# An antibody Fv against the protein component of ribonuclease P

The starting design is an antibody Fv that sits across strands, loops and a helix of the ribonuclease P protein component from a Rhodocyclaceae bacterium. Every structure and effect described here comes from computational prediction, not measurement.

Target: MAENTRFRPGQRLHQASEFSAVFKNRRVLRSRLFDLHWRSSMPGQELQTSRLGLVIPKRLARRAVMRNLMKRIAREAFRHRLVMLPPMDLVLKLARKPALIPGEPGLVHPADKVFRQQLAEEIDALLLSLPGVAAHAVRADAPLKAD

Starting design: VH: QVQLVQSGAEVKKPGASVKVSCKASGYTFYIFEMSWVRQAPGQGLEWMGVIGQGRPPEYAQKLQGRVTMTTDTSTSTAYMELRSLRSDDTAVYYCARLIEDRLDVWGQGTTVTVSS VL: DIQMTQSPSSLSASVGDRVTITCRASEDISDFLSWYQQKPGKAPKLLIYAANYLQTGVPSRFSGSGSGTDFTLTISSLQPEDFATYYCQQGYSGITFGQGTKLEIK

Predicted starting complex, target first:
Amino acid sequence: MAENTRFRPGQRLHQASEFSAVFKNRRVLRSRLFDLHWRSSMPGQELQTSRLGLVIPKRLARRAVMRNLMKRIAREAFRHRLVMLPPMDLVLKLARKPALIPGEPGLVHPADKVFRQQLAEEIDALLLSLPGVAAHAVRADAPLKAD
Amino acid sequence: QVQLVQSGAEVKKPGASVKVSCKASGYTFYIFEMSWVRQAPGQGLEWMGVIGQGRPPEYAQKLQGRVTMTTDTSTSTAYMELRSLRSDDTAVYYCARLIEDRLDVWGQGTTVTVSS
Amino acid sequence: DIQMTQSPSSLSASVGDRVTITCRASEDISDFLSWYQQKPGKAPKLLIYAANYLQTGVPSRFSGSGSGTDFTLTISSLQPEDFATYYCQQGYSGITFGQGTKLEIK
């Protein structure tokens, strides 16, 4: 088994119709760089677990190494929060060109530790803002692990 | 804990301007947007606008042209400036963190009194 | 602008009562509705969002229901600390508050 099996096929949105269903719900949490679209279980179809779709437009992140970094960070954050999430479909969309927080040292580059930490922190904050998550997240014995 | 701490009360004359500050702590300020809401004495809540990092500000149509909202990320502080003050601008002014469509954390409020 | 109309404007009730406050939107706002509690001299406090999600730290006696244009806040067993003014708020297009409902001790 390869390491990449940690984000399993049942935890992904695959079909264009699945992405469209999330977007048509019009529920969106917005941050500096990302829009996190969400939708709960459909009537008559109960979700067993949350699923994640990713939209990283080439016009905003031209280099594949950058897009792959963002996808990896997003999948890791999602996996770490999965047990805390109510069952829902999620689409994380890059909405602006990647940037550092103004006045912070570092480079907008996949290898830069400050940049990677800012991406991880931002995506994690979006996941924690989803409905129902706050009731799970206040447990003192569930420490948040930073990568 | 998440906290929003606002600047102190102000007394202004008609035609003046006021700038209220809102210092955030306990969360990463630049990630989420900040809204401003006011409440005239004995009245309900009136939304004024919203500002966030990397997004254009949006103002209530009634206040367009008189209000400016800014942020200073280095100090985790949001500002609301209201110009050309009138007596009916007398109110308590609140900052509140906007998550999606909800205002989940509020400042303590800043009383602005506009008197002739 | 989407107008939000609350009913009743004021309400008297006793500790232990079940209280219902309603909110009507001038157009379909789906489930983009929040409820707030405000005590005199204090900032509003978020109770319910997305029509029926309970905010962290809010007692379970508070609940919300509805979608579209008609929404309800329910307090299942009124406590002394629940006497306050309650506001609904739409977030479908801009942000608009209802005029408030004052809940008083009987």

Numbering is sequential along each chain, not by an antibody scheme. Binder residues are marked VH or VL.

The target presents an arginine-rich stretch from Arg26 to Arg32. At one end, VL Phe32 and VL Tyr92 lie against it, while VL Asp31, VH Glu100 and VH Asp101 form salt bridges with target Arg27. CDR-H1 and CDR-H2 cover the other end, and CDR-H1 continues onto the target helix bearing Glu121 and Ala125. Beyond that helix, target Pro131 rests against VL Tyr49 and VL Tyr53.

## The light-chain side of the interface

The first mutant carries the framework edit VL Tyr49Ile, and the result is a gain in predicted binding over the starting design. The tyrosine rests on target Pro131 and hydrogen-bonds to the backbone of target Gly132, whereas isoleucine keeps only the proline contact. Farther away, CDR-H2 loses contacts with target Arg32, Asp35 and Arg96. An aliphatic side chain is a reasonable partner for a proline ring, but the contacts do not explain the gain. This mutant becomes the baseline, the best design so far, on which the next edit is made and judged.

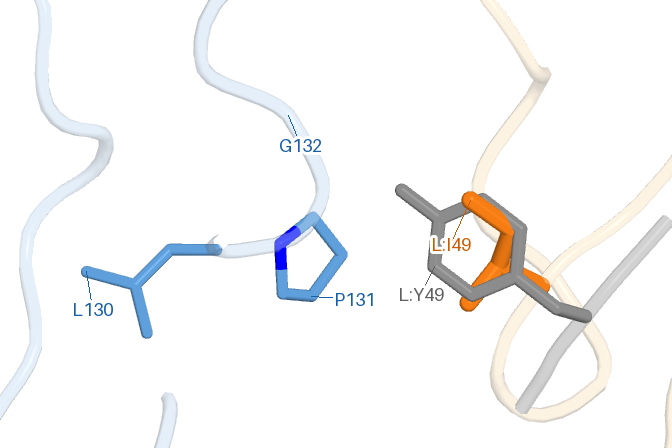
VL Tyr49Ile beside target Leu130, Pro131 and Gly132, with the old side chain in gray, the new one in orange and target residues in blue. Dashes in these pictures mark polar contacts in a single prediction; the text follows the consensus of the predictions, so the two can differ.

Modelled next is VL Ala50Leu in CDR-L2, which appears to impair binding severely. The alanine only grazes target Arg27 and Trp38, and with leucine the Fv cannot be placed reliably on the target. A plausible inference is that the space accommodates a methyl group but not a larger, branched side chain. The baseline keeps alanine.

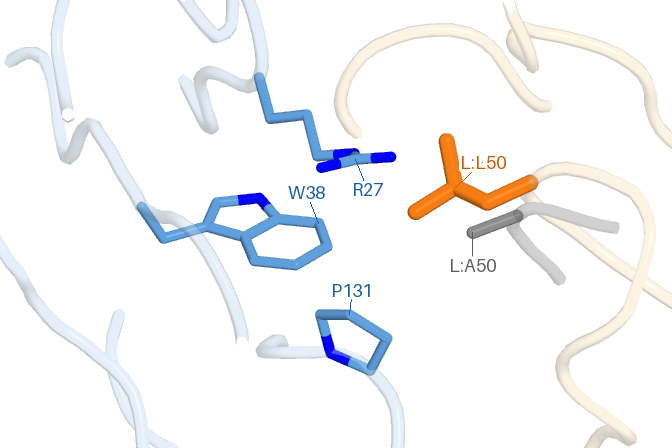
VL Ala50Leu with target Arg27, Trp38 and Pro131.

VL Phe32Lys, in CDR-L1, appears highly detrimental to predicted binding. The phenyl ring lies against target Arg26 and Arg27, while the lysine mutant has no dependable bound arrangement. An aromatic face suits arginine side chains, and replacing it with a positive charge probably both removes that surface and introduces repulsion. The edit is dropped.

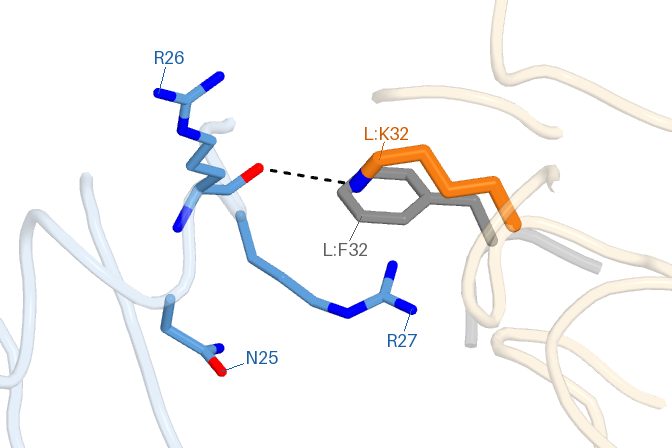
VL Phe32Lys with target Asn25, Arg26 and Arg27.

According to the prediction, VL Phe32Ile makes the binder far worse at holding the target. Again, the ring's contacts with the two target arginines give way to an uncertain placement. Isoleucine is uncharged, so repulsion cannot account for both losses. The position seems to need the flat aromatic ring and not merely a hydrophobic group, and phenylalanine stays.

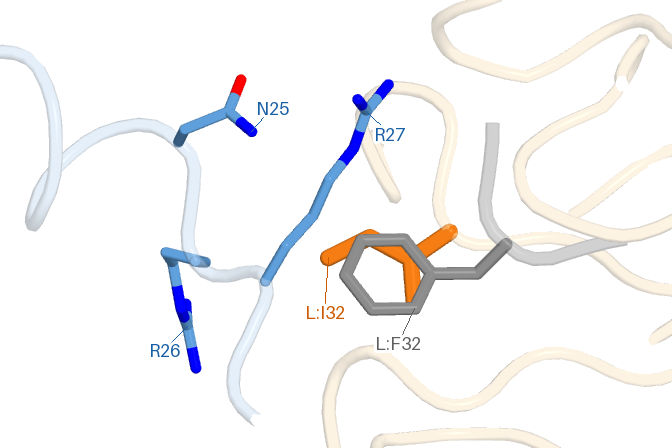
VL Phe32Ile with target Asn25, Arg26 and Arg27.

For VL Ile95Tyr, in CDR-L3, the computed effect on binding is favorable. Neither residue makes a persistent contact with the target, so direct interactions offer no explanation. The larger ring might support neighboring loops or the pairing of VH with VL, but that is conjecture. The edit joins VL Tyr49Ile in the baseline.

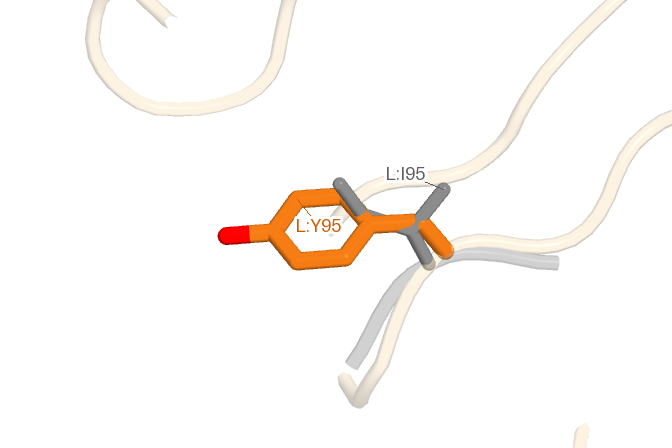
VL Ile95Tyr, with no target residue near enough to be drawn.

When VL Phe32Met and the CDR-L3 edit VL Tyr92Pro are examined together, the result is a large loss of predicted binding relative to the baseline. Beforehand, VL Phe32 touches target Arg26 and Arg27, and VL Tyr92 lies against that same Arg26, hydrogen-bonding through both side chain and backbone. Afterward, no trustworthy complex emerges. Losing the phenyl ring would fit the earlier mutants, but proline may also distort its loop, and the two effects cannot be separated. Neither edit is kept.

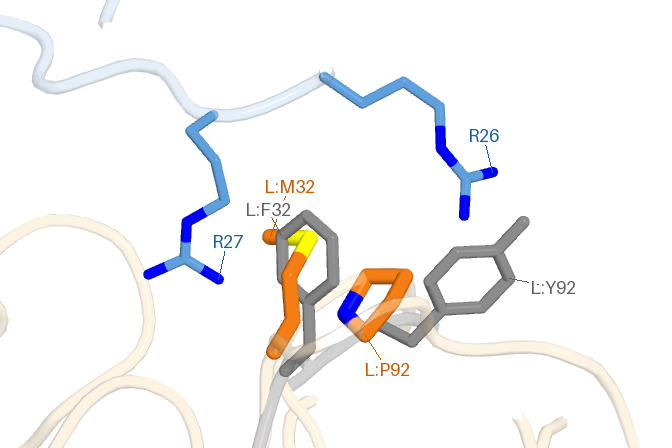
VL Phe32Met and VL Tyr92Pro with target Arg26 and Arg27.

## The two ends of the arginine-rich stretch

The next model combines VH Thr28Arg in CDR-H1 with VH Gln53Asn in CDR-H2, and the pair appears to enhance binding. Threonine touches and hydrogen-bonds to target Glu121, while the longer, positively charged arginine forms salt bridges with both target Glu104 and Glu121. At VH position 53, asparagine retains the backbone hydrogen bond to target Arg96 and adds packing against target Ser31 and Arg32. VH Ile31 loses its contact with target Glu121. Charge pairing, a closer fit or both could underlie the gain, and both edits enter the baseline.

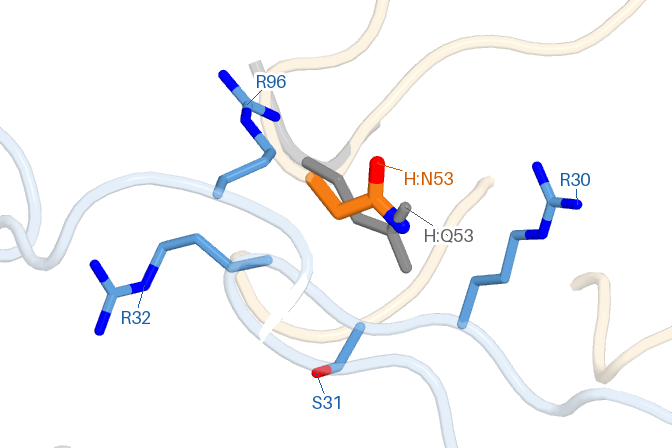
VH Gln53Asn with target Arg30, Ser31, Arg32 and Arg96.

VL Tyr92Asp appears to be of little consequence for predicted binding. The tyrosine's packing and hydrogen bonds with target Arg26 are exchanged for a salt bridge to the same residue, and VH Asn53 loses touch with target Arg32. The new interaction may compensate for the old ones, or this side chain may simply contribute little. The baseline retains tyrosine.

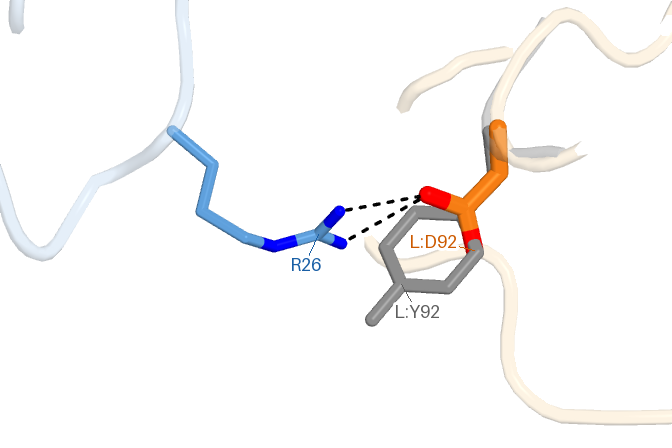
VL Tyr92Asp with target Arg26.

The prediction for VH Asn53Asp is a binder much less able to hold the target. Asparagine fits against target Ser31 and Arg32 and bonds through its backbone to target Arg96; aspartate keeps only a glancing contact with that Arg32. The side chains are almost the same size, which points to chemistry: a carboxylate is costlier to strip of water and lacks the amide's hydrogen-bond donor. Nearby arginines evidently do not guarantee a good site for an acid, and the edit is discarded.

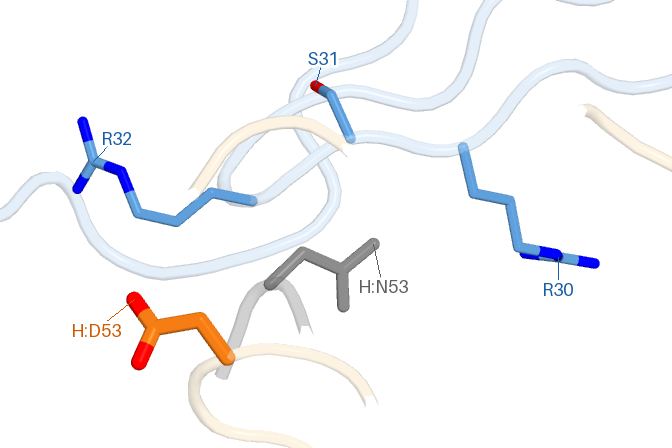
VH Asn53Asp with target Arg30, Ser31 and Arg32.

For VH Tyr30Lys, in CDR-H1, the expected effect on binding is unfavorable. Tyrosine lies against target Arg32 and Ile101, whereas lysine merely brushes target Pro102, and the contact between VH Asn53 and target Arg32 also disappears. A broad ring can serve both an arginine and a hydrophobic neighbor, which a flexible cation probably cannot. Tyrosine remains.

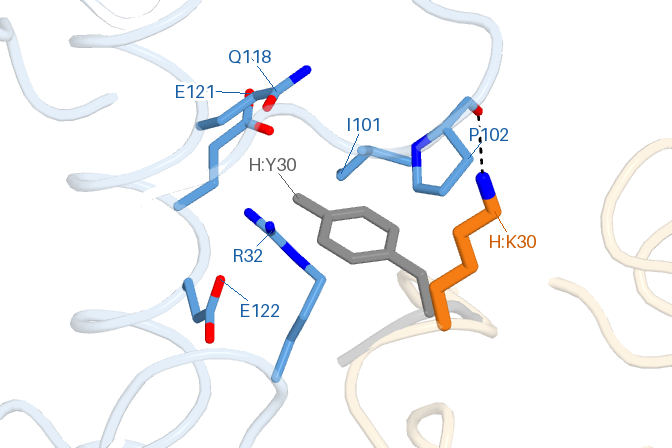
VH Tyr30Lys with target Arg32, Ile101, Pro102, Gln118, Glu121 and Glu122.

## CDR-H3 and the surrounding loops

Binding is next examined for VH Glu100Asp in CDR-H3, and the result is a predicted loss against the baseline. Glutamate packs along target Arg27, Val28, Leu29 and Trp38, pairing with the arginine and hydrogen-bonding to the valine backbone and the tryptophan. Aspartate preserves only the salt bridge and the leucine contact. With the charge unchanged, the likely cause is reach, since one methylene fewer seems to leave the carboxylate short of its hydrogen-bond partners. Glutamate is retained.

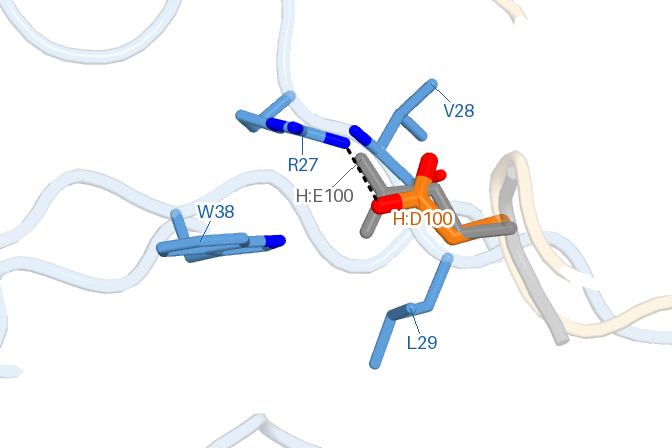
VH Glu100Asp with target Arg27, Val28, Leu29 and Trp38.

Modelled in CDR-L2, VL Tyr53Phe appears to leave binding essentially unaffected. Both rings rest on target Met88 and Pro131, with phenylalanine trading target Gly132 for target Trp38. Elsewhere, VH Asn53 no longer packs against target Arg32. The hydroxyl seems dispensable on this largely nonpolar patch, but its removal brings no advantage, so the baseline stands.

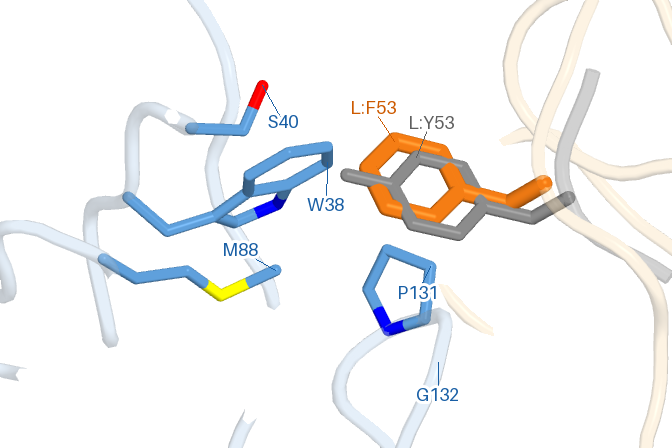
VL Tyr53Phe with target Trp38, Ser40, Met88, Pro131 and Gly132.

Together, VH Arg28Thr and VH Asn53Glu appear strongly detrimental to predicted binding. Threonine recovers its original contacts with target Glu121 at the expense of the arginine's salt bridges. Glutamate gives up the asparagine's contacts and only skims target Pro102, although VH Phe32 gains a contact with target Ser129. The loss echoes that seen with aspartate at VH position 53, but it cannot be assigned to either edit alone. Both are set aside.

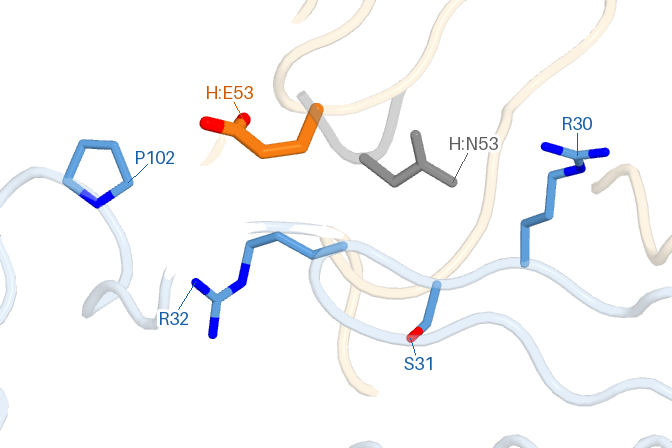
VH Asn53Glu with target Arg30, Ser31, Arg32 and Pro102.

According to the prediction, VH Asp101Ile combined with the reversion VL Ile49Tyr weakens the binder's hold on the target. In CDR-H3, isoleucine forfeits the salt bridge to target Arg27 and finds no lasting partner. The restored VL tyrosine touches target Pro131, as its predecessor does. VH Arg55 gains a hydrogen bond to the backbone of target Phe34, but VH Tyr30 leaves target Arg32, and backbone hydrogen bonds from VH Asn53 to target Arg96 and from VL Asp31 to target Arg27 are lost. Removing a charge pair and undoing an earlier gain may both contribute, and neither edit is carried forward.

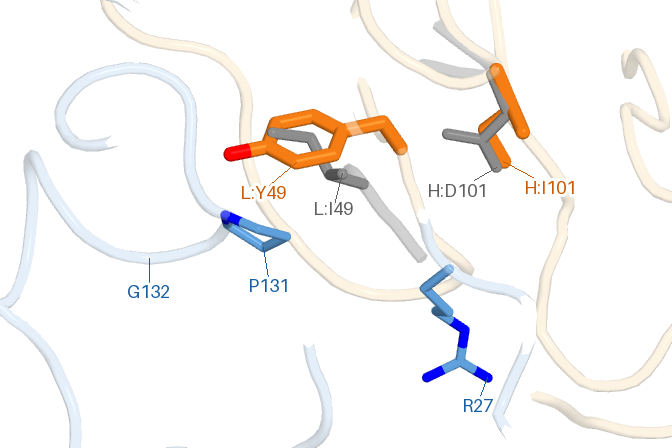
VL Ile49Tyr and VH Asp101Ile with target Arg27, Pro131 and Gly132.

For VH Arg102Asp, the computed effect on binding is sharply unfavorable. Arginine hydrogen-bonds to the backbone of target Ser129 at the end of the helix, while the aspartate mutant has no reliable position on the target. Aspartate lacks both the reach and the donor groups for that bond. It also follows two acidic residues in CDR-H3 and might unsettle the loop. The baseline keeps arginine.

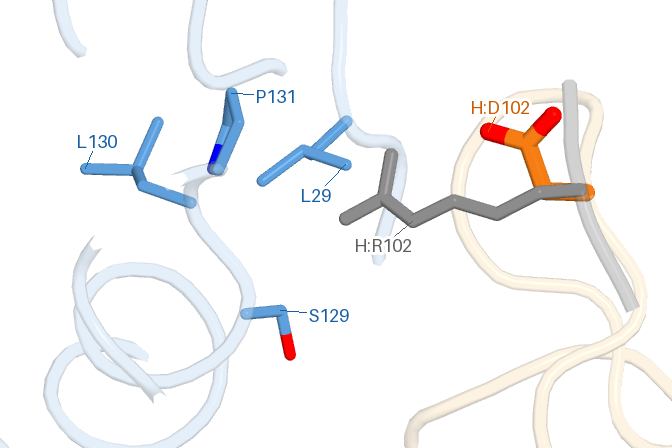
VH Arg102Asp with target Leu29, Ser129, Leu130 and Pro131.

With VL Tyr92Ser, predicted binding is roughly on a par with the baseline. Serine scarcely reaches target Arg26, giving up the tyrosine's packing and hydrogen bonds. VL Tyr53 gains a contact with target Trp38, and VH Asn53 loses one with target Arg32. Taken with the aspartate mutant, this suggests that the tyrosine's interactions matter less than their appearance implies. The edit is not adopted.

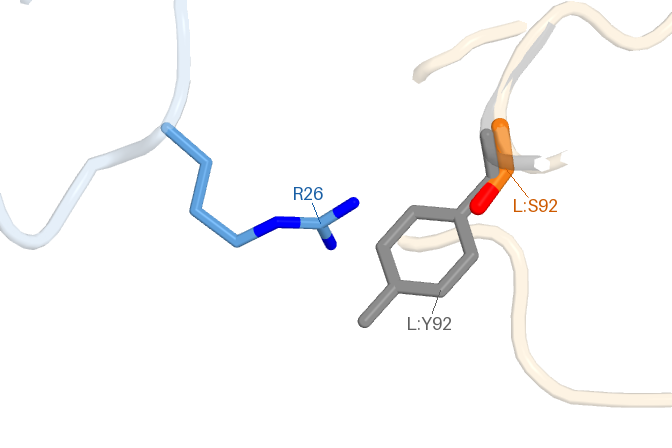
VL Tyr92Ser with target Arg26.

## The interface as a whole

The best design overall carries VH Thr28Arg, VH Gln53Asn, VL Tyr49Ile and VL Ile95Tyr. It is predicted to bind far better than the starting design, and its interface is modelled with confidence.

Final design: VH: QVQLVQSGAEVKKPGASVKVSCKASGYRFYIFEMSWVRQAPGQGLEWMGVIGNGRPPEYAQKLQGRVTMTTDTSTSTAYMELRSLRSDDTAVYYCARLIEDRLDVWGQGTTVTVSS VL: DIQMTQSPSSLSASVGDRVTITCRASEDISDFLSWYQQKPGKAPKLLIIAANYLQTGVPSRFSGSGSGTDFTLTISSLQPEDFATYYCQQGYSGYTFGQGTKLEIK

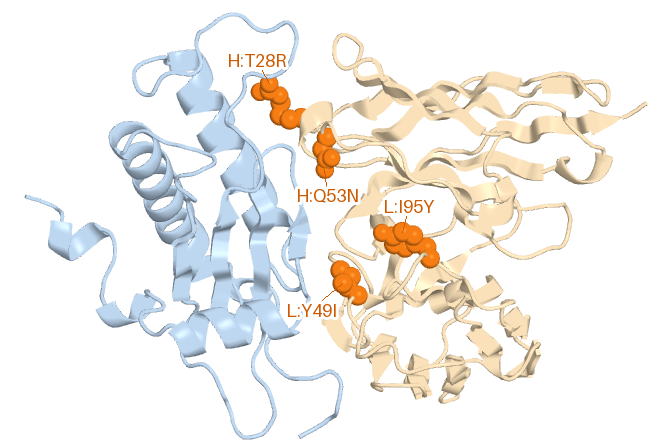
The final complex, with the target in pale blue, the binder in pale orange and the side chains that differ from the start as orange spheres.

The predictions favor a binder that meets this target's arginines with aromatic rings and precisely placed acids. The rings are VL Phe32, against target Arg26 and Arg27, and VH Tyr30, against target Arg32 and Ile101. The acids gather around target Arg27, where VH Glu100 needs its full length and is accompanied by VH Asp101 and VL Asp31. Along the helix, the preference is for arginine at VH position 102 and for VH Arg28 facing the target glutamates, although the latter's gain is seen only alongside the small neutral amide of VH Asn53.

On the light chain, the predictions also prefer VL Ile49 and VL Tyr95, for reasons the contacts leave open. They tolerate tyrosine or phenylalanine at VL position 53, and tyrosine, aspartate or serine at VL position 92. They argue against leucine's bulk at VL position 50, nonaromatic replacements for VL Phe32, lysine at VH position 30, and acids at VH positions 53 and 102, however positive the target's surface looks.